# A minibinder against a bacterial DUF2283 protein

A phenylalanine on one strand of the target, a bacterial DUF2283 domain-containing protein, lies within reach of all three helices of this 88-residue minibinder. Greasy side chains surround it, and glutamates line a nearby strand.

Target: MRIRVDKETDALYFRLDENKIVESEEVQPGVILDFDANNQVVGMEILNISKKTDKKNLSTMQFETV

Starting binder: RKRKKRSKKTLRKTLERFAKDIEDILKAIQEARKDGGEEEAVEKLLEAILALLRAIIENMDGGDPKQQADLLKKLAEVLIAIIDVLSS

Co-folded model of the target and the binder:
């Protein structure tokens, strides 16, 4: 599992694994599900995070576990 | 690269699998954790994500679209709360 905040894209990326993303669906404005070739959700993307958090010093960061 | 809109039935099945995968990760984190700290806070947020995903799945069959949208917004808020945990 990997969680990444990217200041340049203003997005949060939540990944379950490293499987290749082949398709995405925006299920709500700014909320995207990512799918692999087996139609399994492997990640989620939250856009415009600066508008959704009061944190003023957002920086690119990453958290990873097995 | 292009977006595809899935049926509600197909989306429900994919979300059920996603929730199971998160539950398995949560169990692995709980099993590995020996001391408190950042992993405990991430653990609580994953539990909240699980609860929201289950509520979203329950509302997919005939549920109110406004309620479904609100649940998805809450899910995004919980994911964003991880920023607070990770930003020290």
């Amino acid at each position: 599992m990997r969680i990444r905040v990217d200041k340049e894209t203003d997005a949060l990326y939540f990944r379950l694994d490293e499987n290749k993303i082949v398709e995405s669906e925006e299920v709500q404005p700014g909320v995207i599900l990512d799918f692999d070739a087996n139609n399994q959700v492997v990640g989620m993307e939250i856009l415009n995070i600066s508008k959704k958090t009061d944190k003023k010093n957002l920086s690119t960061m990453q958290f990873e576990t097995v | 690269r292009k977006r595809k809109k899935r049926s509600k039935k197909t989306l429900r099945k994919t979300l059920e699998r996603f929730a199971k995968d998160i539950e398995d990760i949560l169990k692995a984190i709980q099993e590995a954790r020996k001391d408190g700290g950042e992993e405990e806070a991430v653990e609580k947020l994953l539990e909240a994500i699980l609860a929201l995903l289950r509520a979203i799945i329950e509302n997919m069959d005939g549920g109110d679209p406004k309620q479904q949208a609100d649940l998805l917004k809450k899910l995004a808020e919980v994911l964003i709360a991880i920023i607070d945990v990770l930003s020290s």

Structures and binding effects here are computational predictions, with no experimental measurement behind them. Each step mutates the current lead, initially the starting binder.

## Helix 1 and the hydrophobic face

Step 1 changes binder Ile25, which touches target Met1, to Val. The prediction: probably a neutral change. Val still reaches Met1, so the extra carbon seems dispensable. The lead stays.

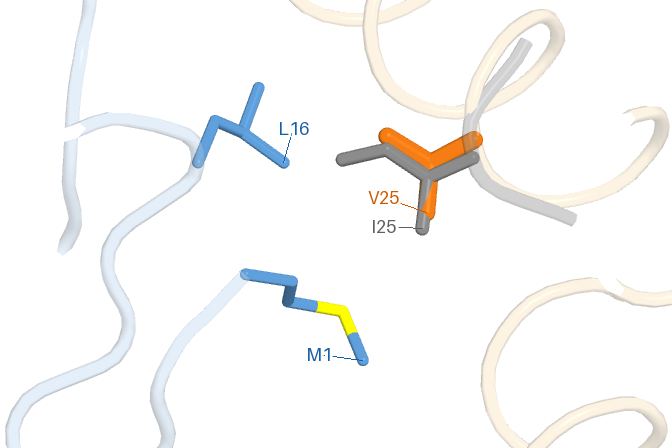
Ile25 to Val near target Met1 and Leu16, with the old side chain gray, the new one orange and target residues blue. Here and below, any dashes link polar atoms that lie close in one sampled model; the text counts only contacts that most of the models share.

Step 2 combines Asp21 to Asn, against target Leu16, with Asn59 to Leu, which has no steady target contact. When these are introduced, the predicted complex is weaker. The variant cannot be placed reliably, so the cause stays unclear.

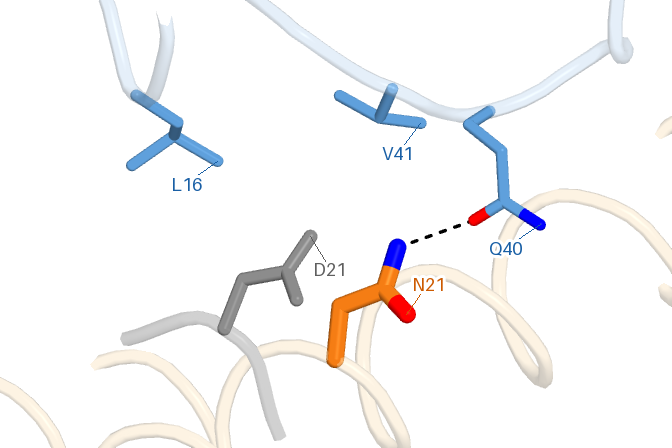
Asp21 to Asn near target Leu16, Gln40 and Val41.

Step 3 pairs Phe18 to Tyr with Ala76 to Asp. The ring sits among target Phe14, Leu16, Val41 and Met44, and the alanine meets target Ile46. This variant's modelled binding is weaker than the lead's. Its position is uncertain, but either a hydroxyl or a charge could be costly to bury in such greasy surroundings.

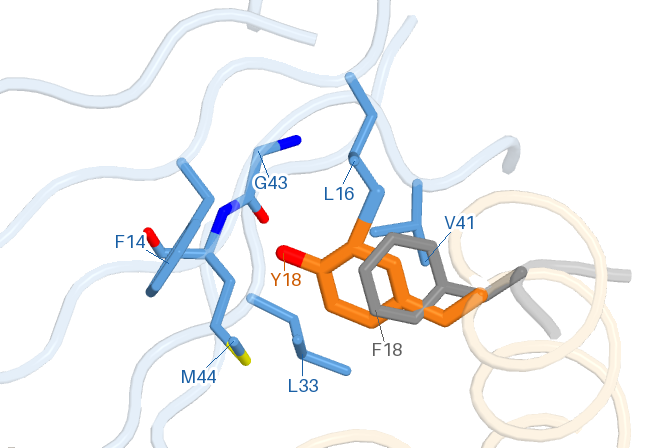
Phe18 to Tyr among target Phe14, Leu16, Val41 and Met44.

Step 4 shortens binder Ile22, which rests on target Phe14, to Val. The binder is predicted to hold just as tightly. Val keeps that contact, which may explain the tolerance, and the lead is unchanged.

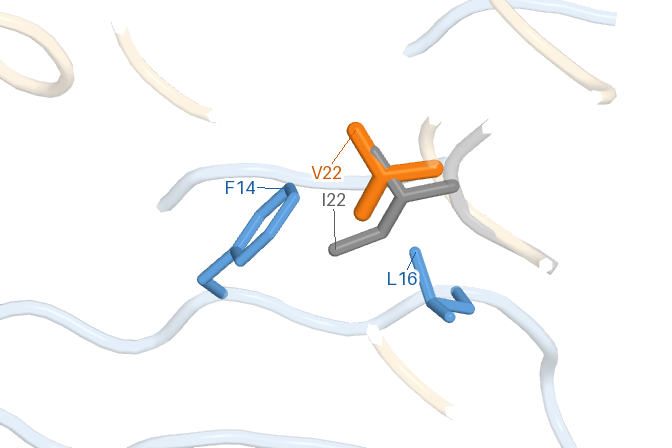
Ile22 to Val beside target Phe14 and Leu16.

## Helix 3 and the edges of the site

Step 5 makes Leu72 to Phe, against target Val27 and Gln28, and Ile83 to Val, against target Val5 and Leu58. The model expects binding to rise sharply, and this becomes the current lead. Phe72 keeps the same partners, while Val83 touches target Val5, Leu12 and Met61. A broader ring and a smaller branch may seat helix 3 better, though their shares cannot be separated.

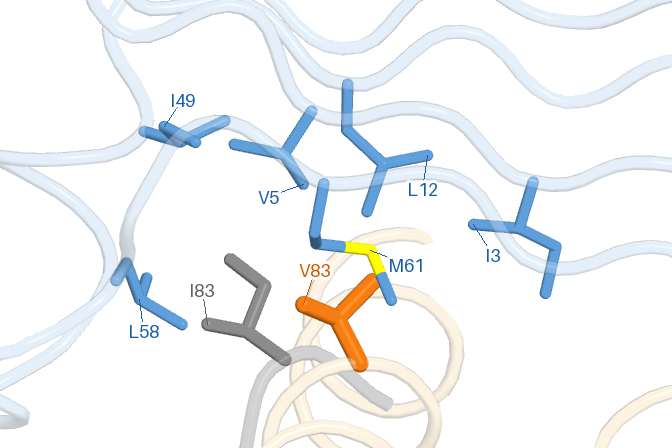
Ile83 to Val among target Val5, Leu12, Leu58 and Met61.

Step 6 combines Arg1 to Glu with Phe72 to Leu. The arginine contacts target Ile21 and Ser24 and forms salt bridges with Asp34 and Glu45; the ring covers target Val27 and Gln28. The prediction: probably a much worse binder. Glu1 makes no steady contact, Leu72 trades Val27 for Val31, and binder Leu79 loses target Met44 and Ile46. Charge repulsion, looser packing or both could be responsible.

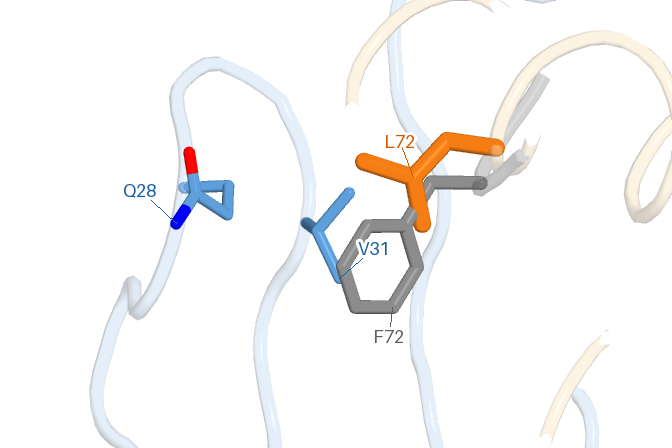
Phe72 to Leu near target Gln28 and Val31, with the old binder laid onto the new pose.

Step 7 introduces Ala28 to Leu, against target Val66, and Ala69 to Leu, which grazes target Gln28. The predicted complex is much weaker. Binder Leu28 has no steady partner, Leu69 only brushes target Gln28 and Pro29, and binder Leu79 again loses Met44 and Ile46. The added bulk may disturb how the helices sit.

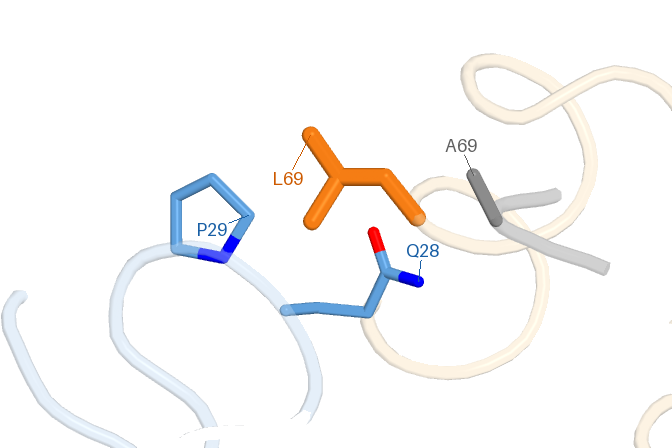
Ala69 to Leu beside target Gln28 and Pro29.

## The N-terminal loop and the central core

Step 8 makes Arg3 to Gln and Arg6 to Glu. Arg3 pairs with target Glu26. Arg6 pairs with target Glu23, lies against Phe35, and hydrogen-bonds to Asn39 and the Glu25 backbone. Modelled binding is far weaker than the lead's, and no dependable pose emerges. Removing positive charge and adding negative charge probably suits this acidic strand poorly.

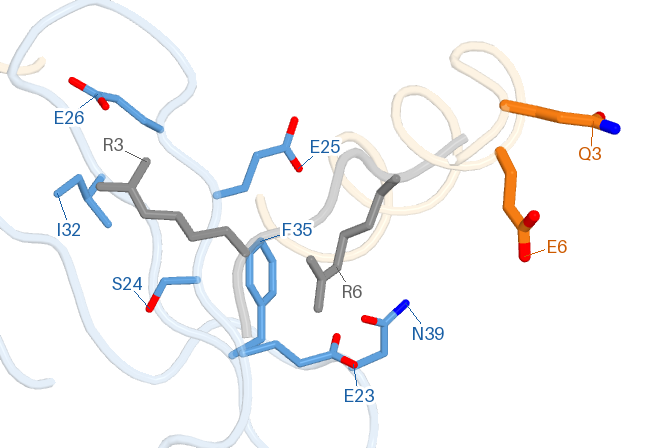
Arg3 to Gln and Arg6 to Glu near target Glu23, Glu25 and Glu26, with the variant laid onto the earlier pose.

Step 9 changes binder Leu79, nestled among target Leu12, Phe14, Met44 and Ile46, to Ile. The binder is predicted to bind just as tightly. Ile keeps all these partners, suggesting that either shape fits. The lead keeps Leu.

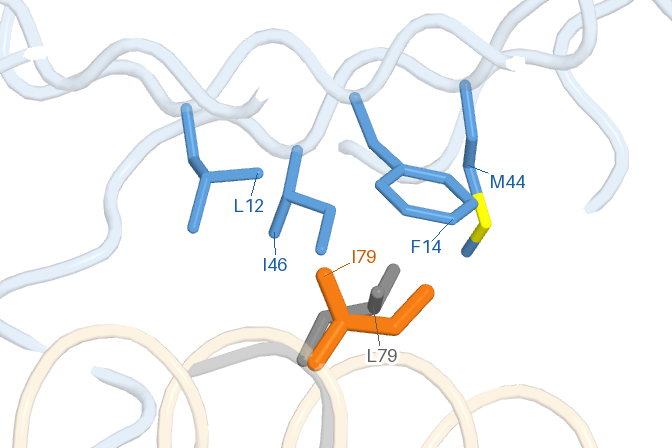
Leu79 to Ile among target Leu12, Phe14, Met44 and Ile46.

Step 10 pairs Leu11 to Ile with Phe18 to Ala. The leucine skims target Glu25, Leu33 and Phe35, and the ring contacts target Phe14, Leu16 and Val41. The model expects binding to fall steeply. Ile11 reaches target Val27, but Ala18 only grazes Leu16. The space left by the ring is the likelier cause, though it is not isolated.

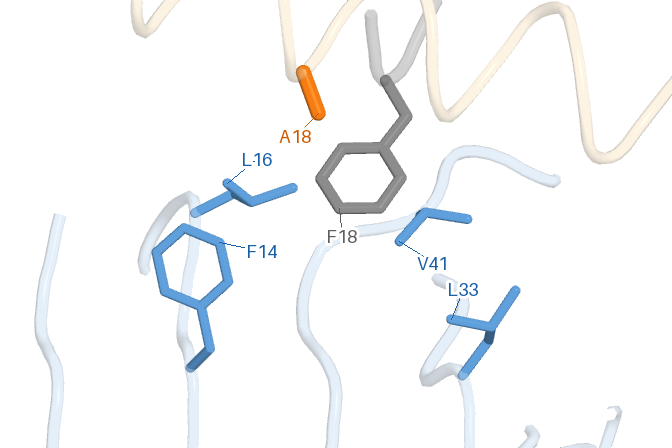
Phe18 to Ala near target Phe14, Leu16 and Val41.

Step 11 makes Lys2 to Glu, whose backbone bonds to that of target Ser24, and Leu75 to Phe, against target Met44. The prediction: probably a worse binder. Both contacts survive, but binder Arg3 loses target Glu26, and binder Leu79 loses Met44 and Ile46. The acid may unsettle the loop, or the ring may crowd the core.

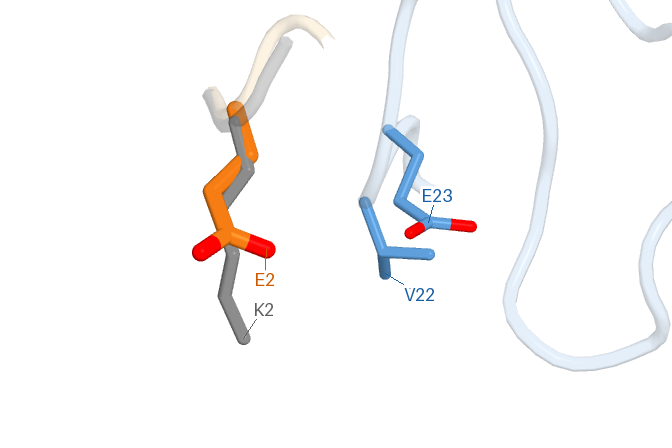
Lys2 to Glu beside target Val22 and Glu23.

Step 12 combines Ile22 to Val, on target Phe14, with Leu75 to Ala, on target Met44. When both are introduced, the predicted complex is much weaker. The binder shifts: Ala75 meets target Lys52, and binder Val22 and Phe18 lose Phe14. Since Val22 alone was tolerated in the starting binder, suspicion falls on the lost bulk at 75.

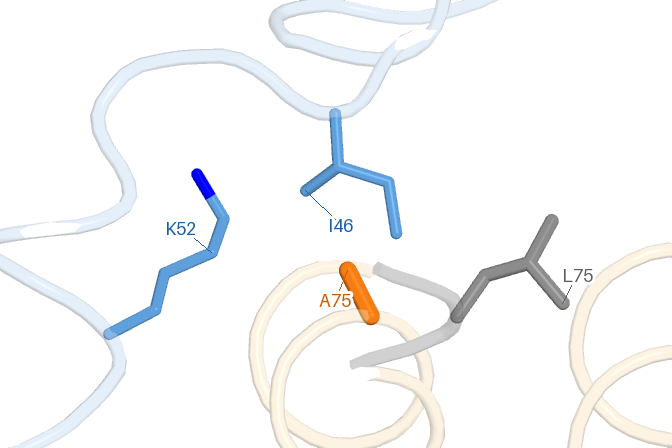
Leu75 to Ala near target Ile46 and Lys52, with the old binder laid onto the new pose.

Step 13 changes binder Arg6, which contacts target Glu23, Glu25, Phe35 and Asn39, to Tyr. This variant's modelled binding is far weaker than the lead's. In a shifted pose, Tyr keeps the Glu25 backbone bond and leans on target Glu25 and Val27, but the Glu23 salt bridge and Asn39 bond are gone. A neutral ring apparently cannot replace arginine's charged tip.

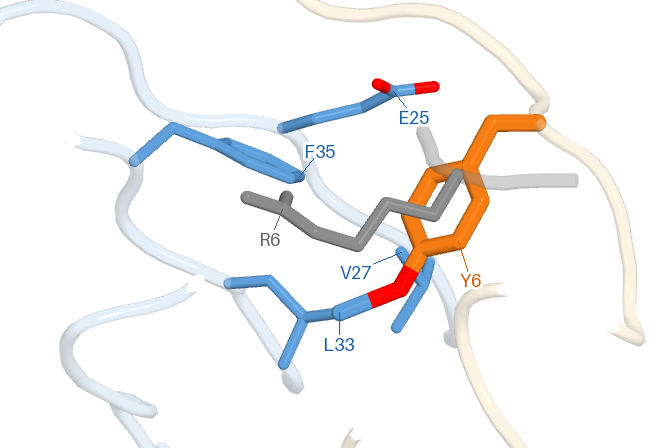
Arg6 to Tyr near target Glu25, Val27 and Phe35, with the old binder laid onto the new pose.

Step 14 changes binder Arg1, salt-bridged to target Asp34 and Glu45, to Ser. The binder is predicted to bind about as tightly, and the lead stays. Ser makes no steady contact, so these bridges at the chain's tip seem to add little. Their loss alone is unlikely to explain step 6.

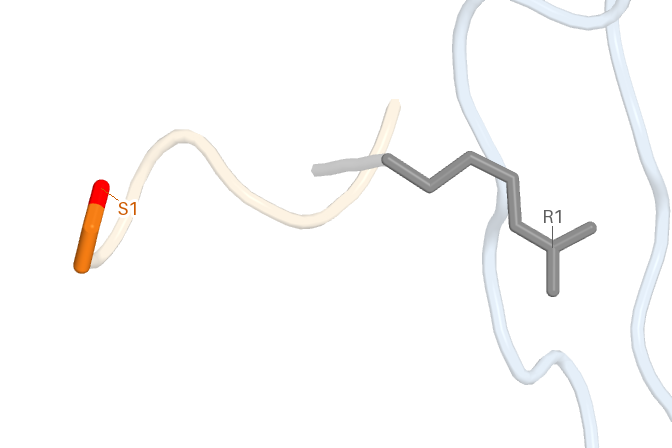
Arg1 to Ser, with the old binder laid onto the new pose and no target residue close enough to draw.

Step 15 pairs Phe72 to Leu, on target Val27 and Gln28, with Leu86 to Met, on target Phe63. The model expects binding to fall sharply. Met86 keeps Phe63, while Leu72 trades Val27 for Val31 and binder Leu79 loses Met44 and Ile46. This echo of step 6 suggests that the ring helps seat helix 3, although position 72 is never changed alone.

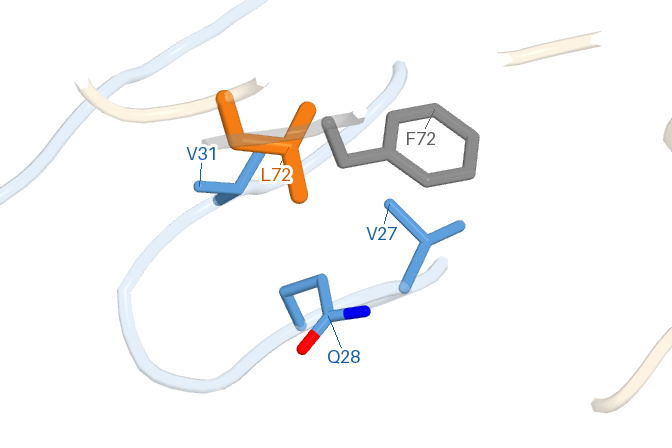
Phe72 to Leu near target Val27, Gln28 and Val31.

Step 16 makes Arg6 to Glu by itself, at the position that pairs with target Glu23. The prediction: probably a much worse binder. No reliable pose is found, and repulsion from target Glu23 and Glu25 is plausible. This mutation could account for step 8 without any help from position 3.

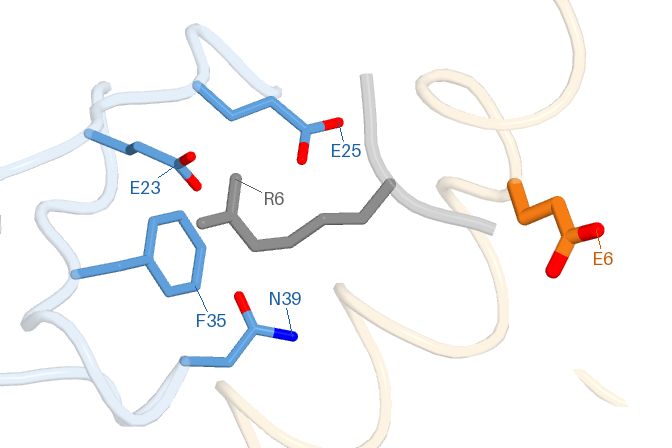
Arg6 to Glu near target Glu23, Glu25, Phe35 and Asn39, with the variant laid onto the earlier pose.

## Along helix 1

Step 17 changes binder Ile22, against target Phe14, to Leu. The predicted complex is tighter, and this becomes the current lead. Leu only brushes target Phe14 and Leu16, but binder Ile25 gains Leu16, binder Ile29 gains target Thr65, and Arg6 regains a salt bridge to target Glu25. Leucine suits helices better than β-branched Ile or Val, so the benefit may come indirectly from how helix 1 settles.

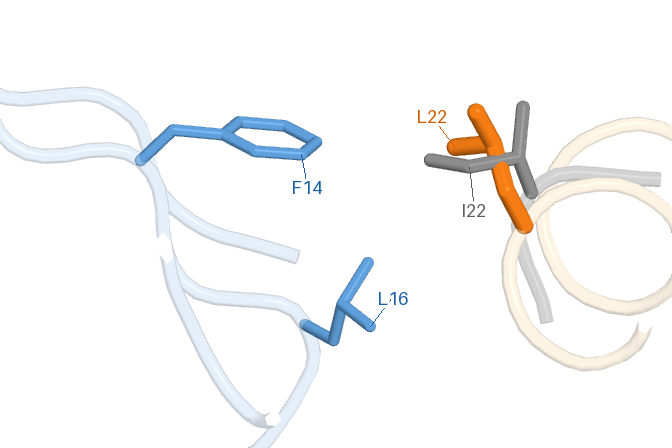
Ile22 to Leu beside target Phe14 and Leu16.

Step 18 combines Thr14 to Leu, against target Phe35 and Asn39, with Ile56 to Leu, which has no steady target contact. Modelled binding is on par with the lead's. Binder Leu14 keeps the same partners, Leu56 gains none, and Arg6 loses its bond to Asn39. The greasier side chain brings no evident benefit, and neither mutation is kept.

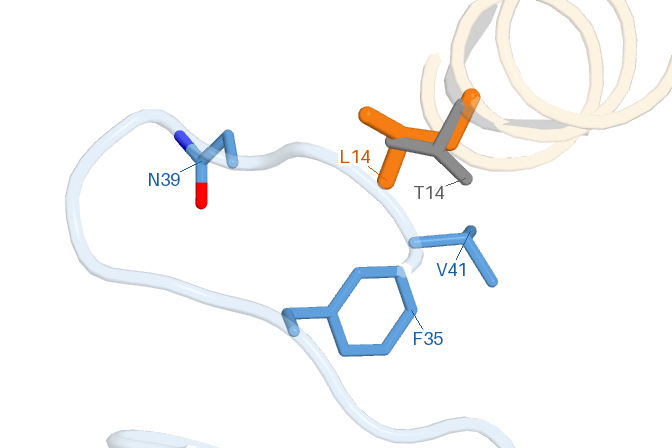
Thr14 to Leu near target Phe35, Asn39 and Val41.

## The whole interface

The best design is the lead from step 17. It carries Ile22 to Leu, Leu72 to Phe and Ile83 to Val, and is predicted to bind far better than the start.

Final binder: RKRKKRSKKTLRKTLERFAKDLEDILKAIQEARKDGGEEEAVEKLLEAILALLRAIIENMDGGDPKQQADLFKKLAEVLIAIVDVLSS

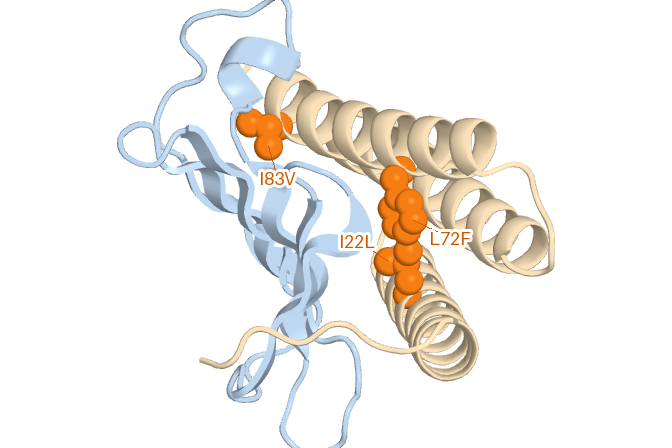
The final complex, with the target pale blue, the binder pale orange and the mutated side chains as orange spheres.

The predictions favor a closely fitted hydrophobic core: binder Phe18 against target Phe14, Leu16 and Val41, Leu75 against Met44, and Leu or Ile at 79 against Leu12, Phe14, Met44 and Ile46. They also favor Leu at binder position 22 and the combination of Phe72, over target Val27 and Gln28, with compact Val83.

At the acidic strand they favor arginine at binder position 6, where both Glu and Tyr fare badly, while Arg1 is replaceable. On the less direct evidence of paired mutations, they disfavor acids in the N-terminal loop, polar groups in the core, shrinking positions 18 or 72, resizing position 75, and enlarging Ala28 and Ala69 together.